# Binding a charged helical surface on a Bacillota spore protein

How can an antibody grip a surface where acids, bases and hydrocarbon side chains lie close together? Covering nonpolar groups is favorable, but a charge stripped of water needs a new partner. Our target, a spore protein from Bacillota, poses this problem on a largely helical site.

Target sequence: MKSNNEKSKKKKELKPEDIMKYEIANELGLGEKLSHVGWGGLTAEETGRIGGIITRRKKAIIDQINNIKLEKKA

Starting antibody Fv: VH: QVQLVQSGAEVKKPGASVKVSCKASGYTSTHYYINWMRQAPGQGLEWMGWIFVGDGYIKYADKFQGRVTFTLDTSISTAYMELSRLRSDDTAVYYCARRDIFEFYLDYWGQGTLVTVSS VL: DVVMTQSPLSLPVTLGQPASISCRSSQSLVYIDGDNRLHWYLQKPGQSPQLLIYKASNRASGVPDRFSGSGSGTDFTLKISRVEAEDVGVYYCMQSLQYPYTFGQGTKLEIK

Modelled complex:
Amino acid sequence: MKSNNEKSKKKKELKPEDIMKYEIANELGLGEKLSHVGWGGLTAEETGRIGGIITRRKKAIIDQINNIKLEKKA
Amino acid sequence: QVQLVQSGAEVKKPGASVKVSCKASGYTSTHYYINWMRQAPGQGLEWMGWIFVGDGYIKYADKFQGRVTFTLDTSISTAYMELSRLRSDDTAVYYCARRDIFEFYLDYWGQGTLVTVSS
Amino acid sequence: DVVMTQSPLSLPVTLGQPASISCRSSQSLVYIDGDNRLHWYLQKPGQSPQLLIYKASNRASGVPDRFSGSGSGTDFTLKISRVEAEDVGVYYCMQSLQYPYTFGQGTKLEIK
Repeated sequence: MKSNNEKSKKKKELKPEDIMKYEIANELGLGEKLSHVGWGGLTAEETGRIGGIITRRKKAIIDQINNIKLEKKA
Repeated sequence: QVQLVQSGAEVKKPGASVKVSCKASGYTSTHYYINWMRQAPGQGLEWMGWIFVGDGYIKYADKFQGRVTFTLDTSISTAYMELSRLRSDDTAVYYCARRDIFEFYLDYWGQGTLVTVSS
Repeated sequence: DVVMTQSPLSLPVTLGQPASISCRSSQSLVYIDGDNRLHWYLQKPGQSPQLLIYKASNRASGVPDRFSGSGSGTDFTLKISRVEAEDVGVYYCMQSLQYPYTFGQGTKLEIK
């Protein structure tokens, strides 16, 4: 049932927020569960814990992305 | 340019505590992890955990849970690792190293701090 | 914990000859983005470890092109095409897929 077109569009590196979301799940001990059940398989409590940490780090992620782009010109 | 400079060597007796500092310099961003590793003489590297500088969140390796404490003093860009109830097998060089928020490798390492625990 | 196993643990090499170091993990190191969370470090005598290769095959800045990394999943290799005297030290692989981060035992490269 999976479309082969999904493999031709590898945009994972363009979504640093998604990488941070998965890493925060790992920090909370949810990484193995997430790999087996996907995001929809996590409980509301689990997704809420991840979301709370994302909120605290959201500004940091955006600032770091922007700073990397600006500081590389030197 | 980021550099990590650690505090000097320590000699401790069993049962004491040691606190190692790791000062970041040349620094304008607060959003990275400081990881702590140790290396006993003639041995390999062992990860002890990290602290996220941006919000102070901590991950300890289970082996050290209950004996190690990570802290920050952001006003002087310094992370600390304190290991309590020292034993002779805690003799090691202790390293801090930086991990970027989006990368999962340790790109800058401190020079190391030798901690010797002996009677 | 993910166990990282290096071989050989001792690697005497003649100057100018190739060297190869194996690192095997107890489980796949492929992350959700398709990258392997496997990295190589060199600890020269008396120094801190320094990054050589990140994500299995990417050379860190300033690392000579005689160093290369390959492999995926559970089996990884670091190669040095022509060993130089400055390459002496202990080589470590490290995984950063799961906590705790774990290192291989180290491979001591020596000039014979």

All structures here are generated by a model, and each effect on binding is predicted from them rather than measured. Numbering runs sequentially along each chain, and antibody residues are marked heavy or light.

At the start, heavy Arg99 pairs with target Glu23, and heavy Asp55 with target Arg56 and Arg57, while aromatic side chains pack nearby. Each mutant is built from and compared with the template, the best design so far, and replaces it only by ranking higher.

## 1. Heavy W50S

Heavy W50S is predicted to be deleterious. Heavy Trp50, in CDR-H2, rests against target Glu27, whereas the mutant cannot be placed reliably on the target. Serine is probably too small to replace the broad face of the indole ring.

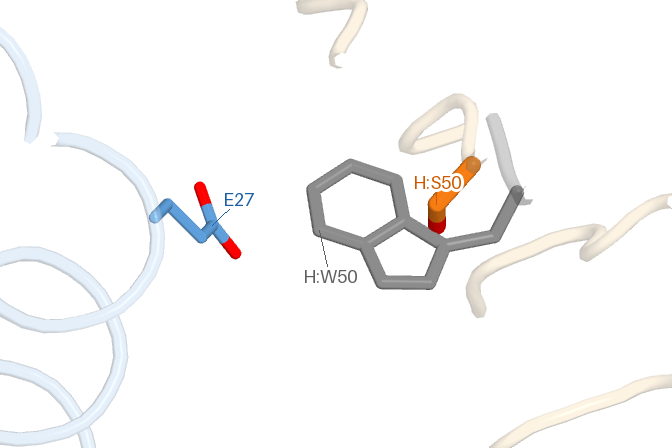
Heavy W50S beside target Glu27, with the old side chain gray, the new one orange and the target blue. In every panel, a dashed line is a polar contact in that particular model; the text goes by what most predictions agree on, which may be fewer bonds.

## 2. Heavy F52N, D55E and F102Y

Together, heavy F52N, D55E and F102Y rank lower. In CDR-H2, heavy Phe52 lies against target Arg57, and heavy Asp55 pairs with Arg56 and Arg57. In CDR-H3, heavy Phe102 contacts target Pro16, Ile61, Gln64 and Ile65. The mutant's binding geometry is uncertain, and the lost ring, longer acid or added hydroxyl could each contribute.

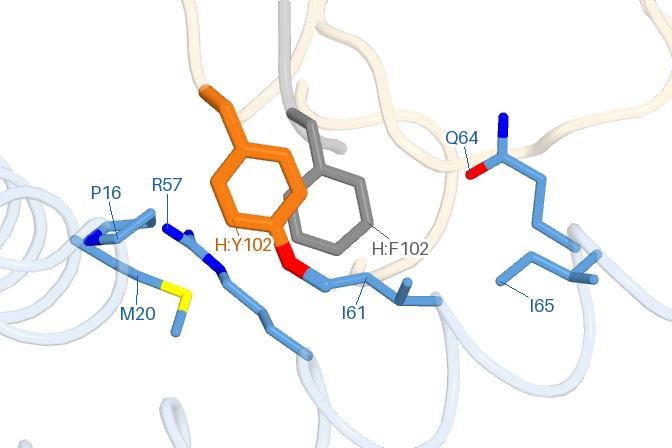
Heavy F102Y with target Pro16, Met20, Arg57, Ile61, Gln64 and Ile65.

## 3. Heavy Y33L and F102Y, light D33E

With heavy Y33L and F102Y plus light D33E, the Fv is expected to be a much weaker binder, and no dependable complex emerges. Heavy Tyr33 hydrogen-bonds to target Glu27 and Arg57, which a leucine side chain cannot do, while light Asp33 only grazes target Ile19. Heavy Tyr102 again brings a hydroxyl to a mostly nonpolar patch. The lost hydrogen bonds are a plausible cause, but are not tested alone.

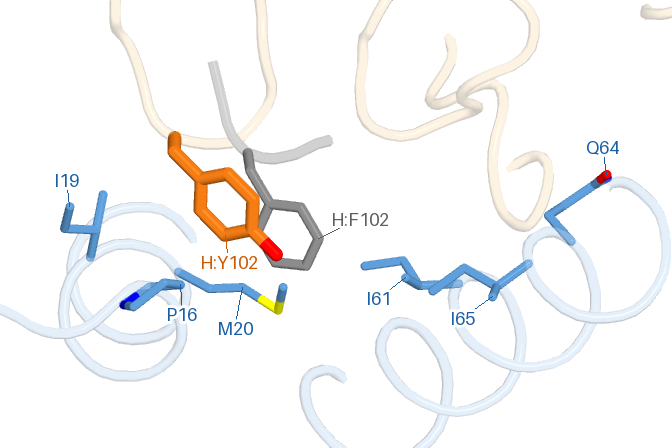
Heavy F102Y with target Pro16, Ile19, Met20, Ile61, Gln64 and Ile65.

## 4. Light Q98R

Light Q98R is predicted to be neutral and is not kept. In CDR-L3, arginine packs against target Glu32, which glutamine hardly reaches. Meanwhile, CDR-H3 loses contacts with target Gln64 and Ile65, possibly offsetting the gain.

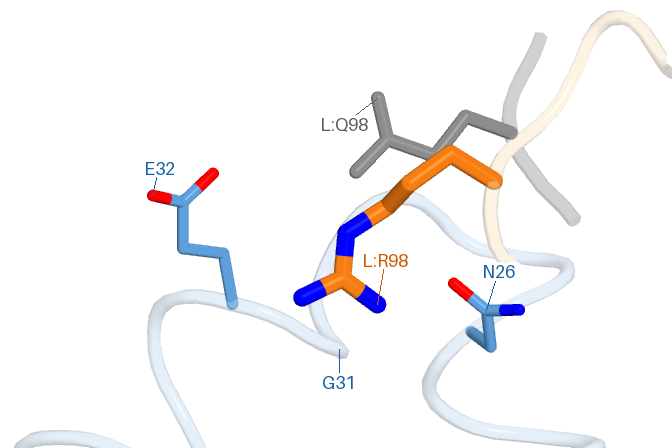
Light Q98R near target Asn26, Gly31 and Glu32.

## 5. Heavy H31M

Heavy H31M ranks about level with the template. Heavy His31, in CDR-H1, touches target Ala60 and hydrogen-bonds through its backbone to Gln64. Methionine lies along target Ala60, Ile61 and Gln64, but CDR-H3 again gives up contacts with Gln64 and Ile65. New packing in one loop need not improve the whole interface.

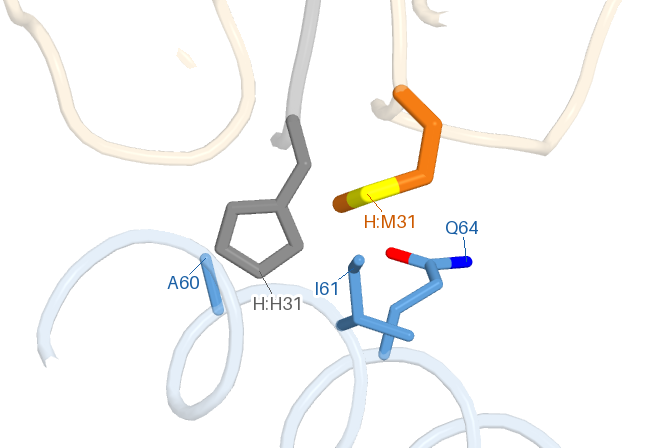
Heavy H31M with target Ala60, Ile61 and Gln64.

## 6. Light I32D

Light I32D is predicted to be strongly deleterious. Light Ile32, in CDR-L1, leans on target Tyr22, and with aspartate the model finds no convincing arrangement. A carboxylate is costly to dehydrate and is probably a poor substitute for hydrocarbon against this ring.

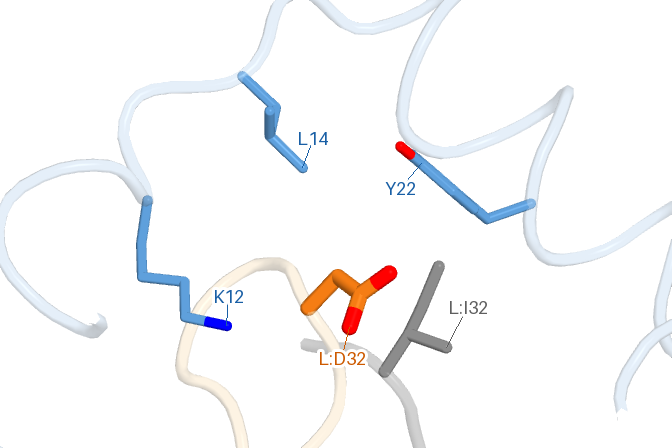
Light I32D near target Lys12, Leu14 and Tyr22.

## 7. Light Y99K

The light Y99K mutant ranks far lower. Light Tyr99, in CDR-L3, hydrogen-bonds to target Glu23 and packs against Asn26 and Glu27. Lysine might seem attractive beside these acids, yet the mutant has no well-defined placement. A flexible cation apparently cannot replace a rigid ring and its positioned hydroxyl.

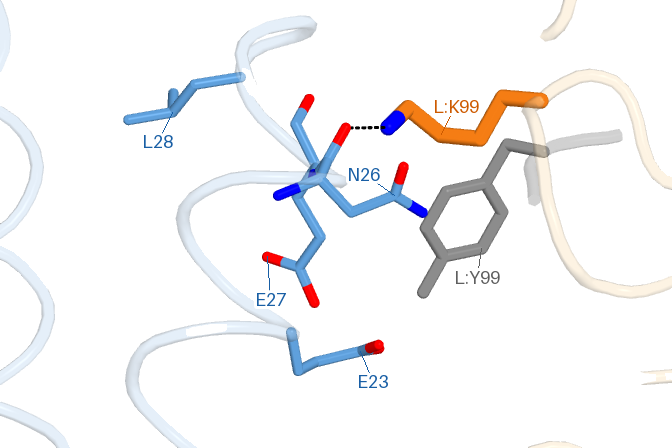
Light Y99K with target Glu23, Asn26, Glu27 and Leu28.

## 8. Heavy R99W

Heavy R99W is expected to give a weaker binder. Heavy Arg99, in CDR-H3, forms a salt bridge with target Glu23. The mutant's contacts are uncertain, but a bulky, neutral indole cannot supply that charge pairing, which likely explains the decline.

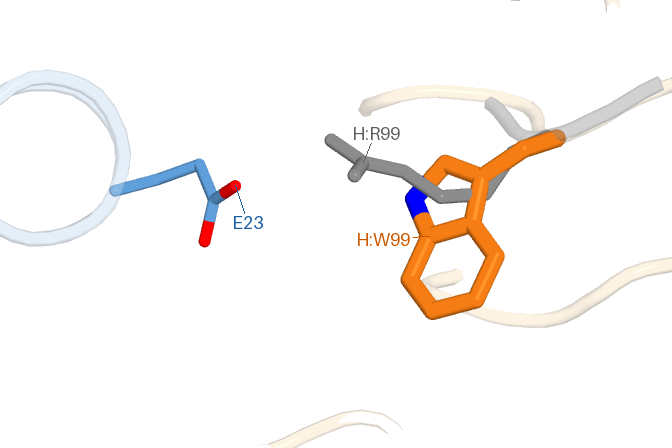
Heavy R99W, overlaid on the template's pose, beside target Glu23.

## 9. Heavy F102L

Heavy F102L is predicted to be beneficial and enters the template. Phenylalanine contacts target Pro16, Ile61, Gln64 and Ile65, whereas leucine retains only Ile61. Elsewhere, heavy Ile101 gains packing against target Arg57, and light Tyr99 against target Glu23. A smaller side chain that is still nonpolar may let its neighbors settle closer.

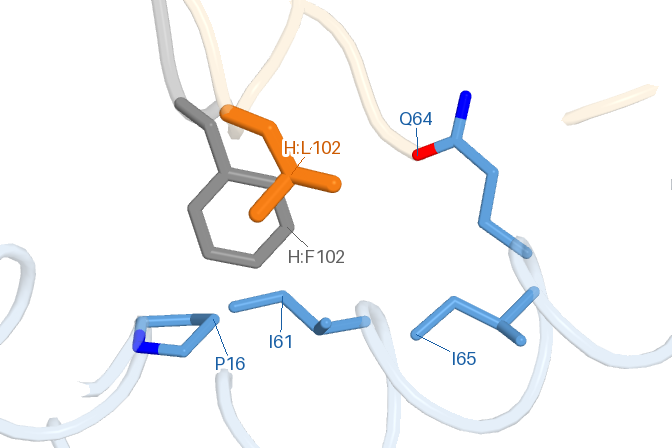
Heavy F102L with target Pro16, Ile61, Gln64 and Ile65.

## 10. Heavy H31N

Heavy H31N leaves the ranking essentially unchanged and is not adopted. Like histidine, asparagine touches target Ala60 and hydrogen-bonds to its backbone, though it gives up packing against Gln64. Other shifts, including a new salt bridge from light Arg37 to target Glu23, bring no net predicted benefit.

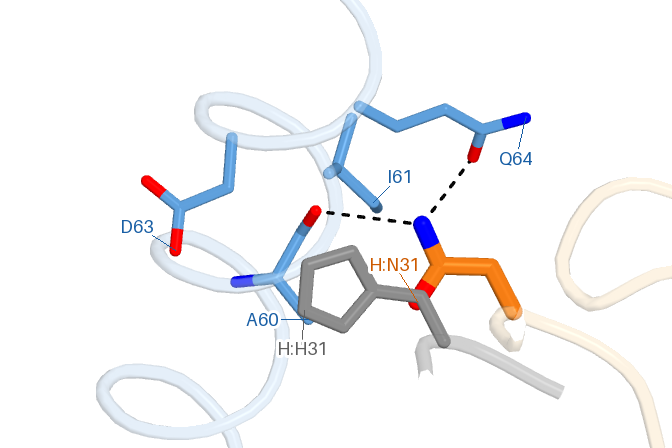
Heavy H31N near target Ala60, Ile61, Asp63 and Gln64.

## 11. Heavy H31R

For heavy H31R, the prediction is neutral. Arginine keeps histidine's packing against target Gln64 but loses its hold on Ala60. With methionine, asparagine and arginine all tolerated, this position appears to make few chemical demands.

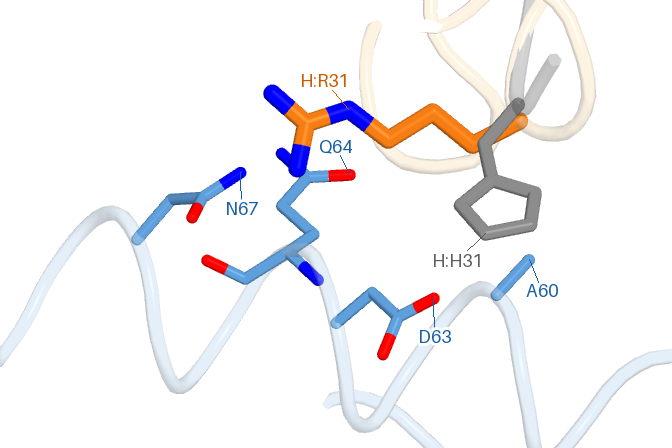
Heavy H31R near target Ala60, Asp63, Gln64 and Asn67.

## 12. Heavy Y57F, light Y31K and D33R

Combining heavy Y57F with light Y31K and D33R is predicted to be deleterious. Heavy Phe57 packs against target Leu28, which tyrosine only brushes. However, light Tyr31's hydrogen bonds to the backbone of target Ile19 and Glu23 disappear, and lysine finds no stable partner. Light Asp33 packs against target Ile19, whereas arginine merely skims Leu14. The CDR-L1 losses may dominate, although the effects cannot be separated.

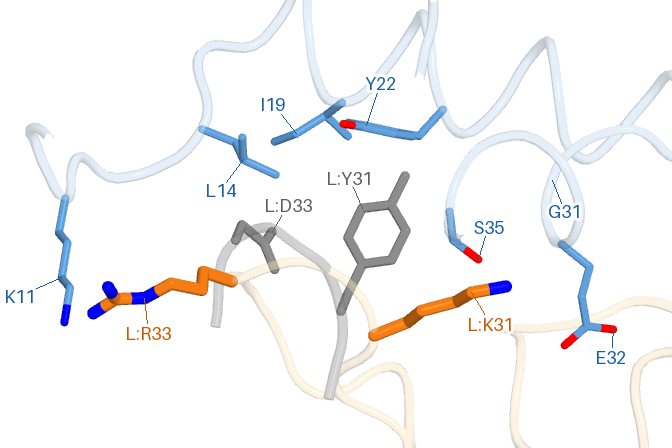
Light Y31K and D33R with target residues including Lys11, Leu14, Ile19 and Tyr22.

## 13. Heavy D100L

Heavy D100L ranks higher and joins heavy F102L in the template. Here both aspartate and leucine only graze target Gln64, so direct contact does not explain the gain. Among the changes elsewhere, heavy Leu102 reaches target Met20 and heavy Asp55 packs against target Arg56, while some light-chain contacts with Glu23 lapse. Removing a charge may help CDR-H3 sit against the nonpolar patch.

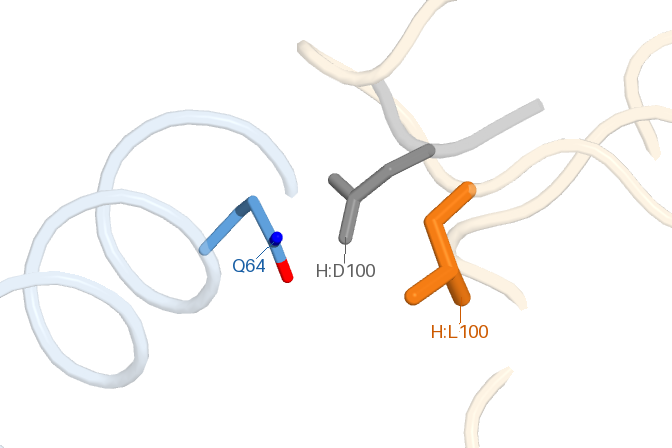
Heavy D100L beside target Gln64.

## 14. Heavy H31N and Y57W, light Y31H

The mutant carrying heavy H31N and Y57W with light Y31H is expected to be a stronger binder and becomes the template. Heavy Asn31 hydrogen-bonds to target Gln64, where histidine bonds to Asp63. Heavy Trp57 stays as marginal as tyrosine, while light His31 turns a glancing contact with target Tyr22 into packing.

Elsewhere, heavy Tyr27 gains a hydrogen bond to target Asn67, and heavy Leu100 and Ile101 meet target Gln64 and Ile61, respectively. Light Ile32 leaves target Leu14, and light Arg37 loses its salt bridge to Glu23. Heavy H31N was neutral on an earlier template, and no single substitution can take the credit.

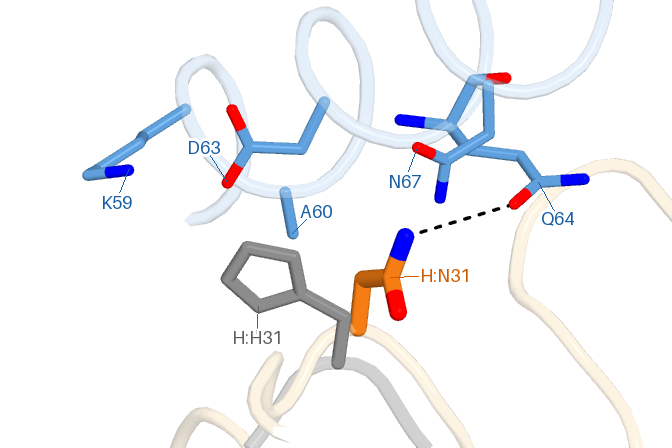
Heavy H31N with target Lys59, Ala60, Asp63, Gln64 and Asn67.

## 15. Heavy F52D

Heavy F52D ranks much lower. Heavy Phe52 packs against target Arg57, and although aspartate could in principle form a salt bridge there, no reliable complex results. Since heavy Asp55 already pairs with that arginine, a ring probably serves better than another acid.

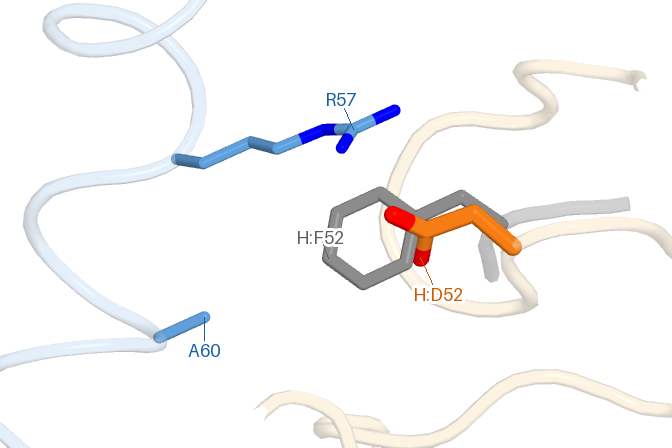
Heavy F52D near target Arg57 and Ala60.

## 16. Heavy D55N and L102F, light Y99W

Heavy D55N and L102F with light Y99W are predicted to be strongly deleterious. The substitutions neutralize the partner of target Arg57, enlarge a leucine now nestled among target Pro16, Ile19, Met20, Gln64 and Ile65, and replace the tyrosine bonded to target Glu23. Each could be costly, and the mutant's uncertain placement leaves their shares unresolved.

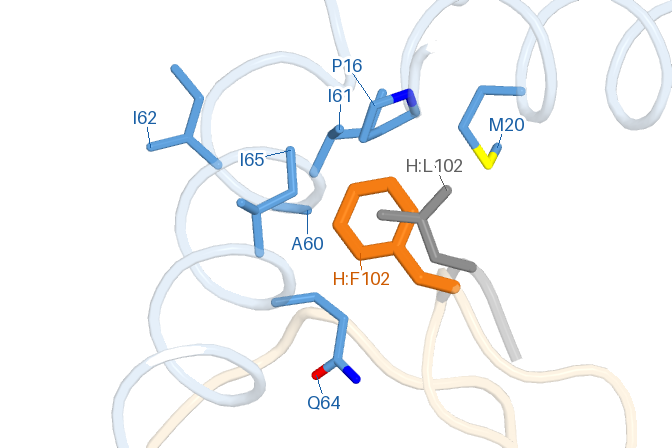
Heavy L102F, overlaid on the template's pose, with target residues including Pro16, Met20, Ile61, Gln64 and Ile65.

## 17. Light L97M

Light L97M is predicted to be neutral, so leucine stays. Both residues hydrogen-bond to target Asn26 through their own backbone, which probably explains why this conservative CDR-L3 exchange matters little.

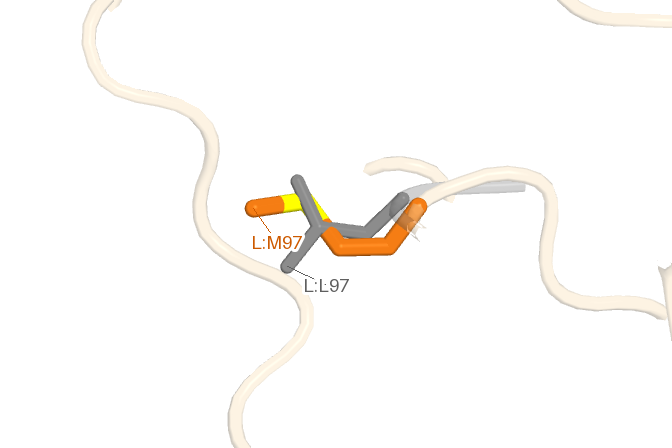
Light L97M, with no target residue close enough to be drawn.

## 18. Heavy R99Y, light G34S and R37E

Heavy R99Y with light G34S and R37E is expected to give a far weaker binder. The salt bridge from heavy Arg99 to target Glu23 vanishes, heavy Phe104 leaves target Ile19, and none of the new residues holds a steady contact. In the template, light Gly34 has no consistent partner and light Arg37 only brushes target Ile19. The lost bridge echoes mutant 8, and an added acid near target Glu23 may compound it.

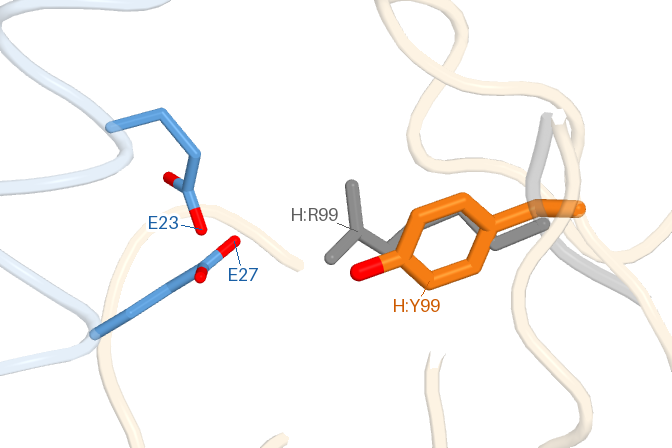
Heavy R99Y with target Glu23 and Glu27.

## What this target asks of a binder

Mutant 14 is the best design overall and ranks far higher than the start. It carries heavy H31N, Y57W, D100L and F102L, together with light Y31H.

Final sequence: VH: QVQLVQSGAEVKKPGASVKVSCKASGYTSTNYYINWMRQAPGQGLEWMGWIFVGDGWIKYADKFQGRVTFTLDTSISTAYMELSRLRSDDTAVYYCARRLILEFYLDYWGQGTLVTVSS VL: DVVMTQSPLSLPVTLGQPASISCRSSQSLVHIDGDNRLHWYLQKPGQSPQLLIYKASNRASGVPDRFSGSGSGTDFTLKISRVEAEDVGVYYCMQSLQYPYTFGQGTKLEIK

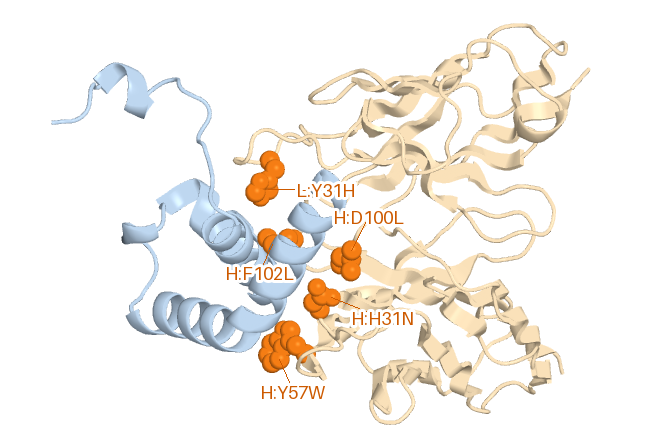
The final complex, with the target pale blue, the binder pale orange and side chains that differ from the start as orange spheres.

The predictions favor meeting the target's charges with both a counter-charge and aromatic rings. Target Glu23 and Glu27 are served by heavy Arg99, heavy Trp50 and light Tyr99, and target Arg57 by heavy Asp55 and Phe52. Heavy Tyr33 links the two regions through hydrogen bonds, although it and heavy Asp55 are varied only in combinations.

For the nonpolar surface around target Met20, Ile61 and Ile65, they favor an aliphatic CDR-H3, with heavy Leu100 and Leu102 flanking heavy Ile101. Target Tyr22 is suited by the hydrocarbon of light Ile32, with light His31 alongside. Heavy position 31 and light positions 97 and 98 tolerate the substitutions tried.

The predictions argue against trading the packing residues at heavy 50 and 52 or light 32 and 99 for small polar or charged ones, even beside an opposite charge. They also disfavor an aromatic ring at heavy 102 or in place of heavy Arg99.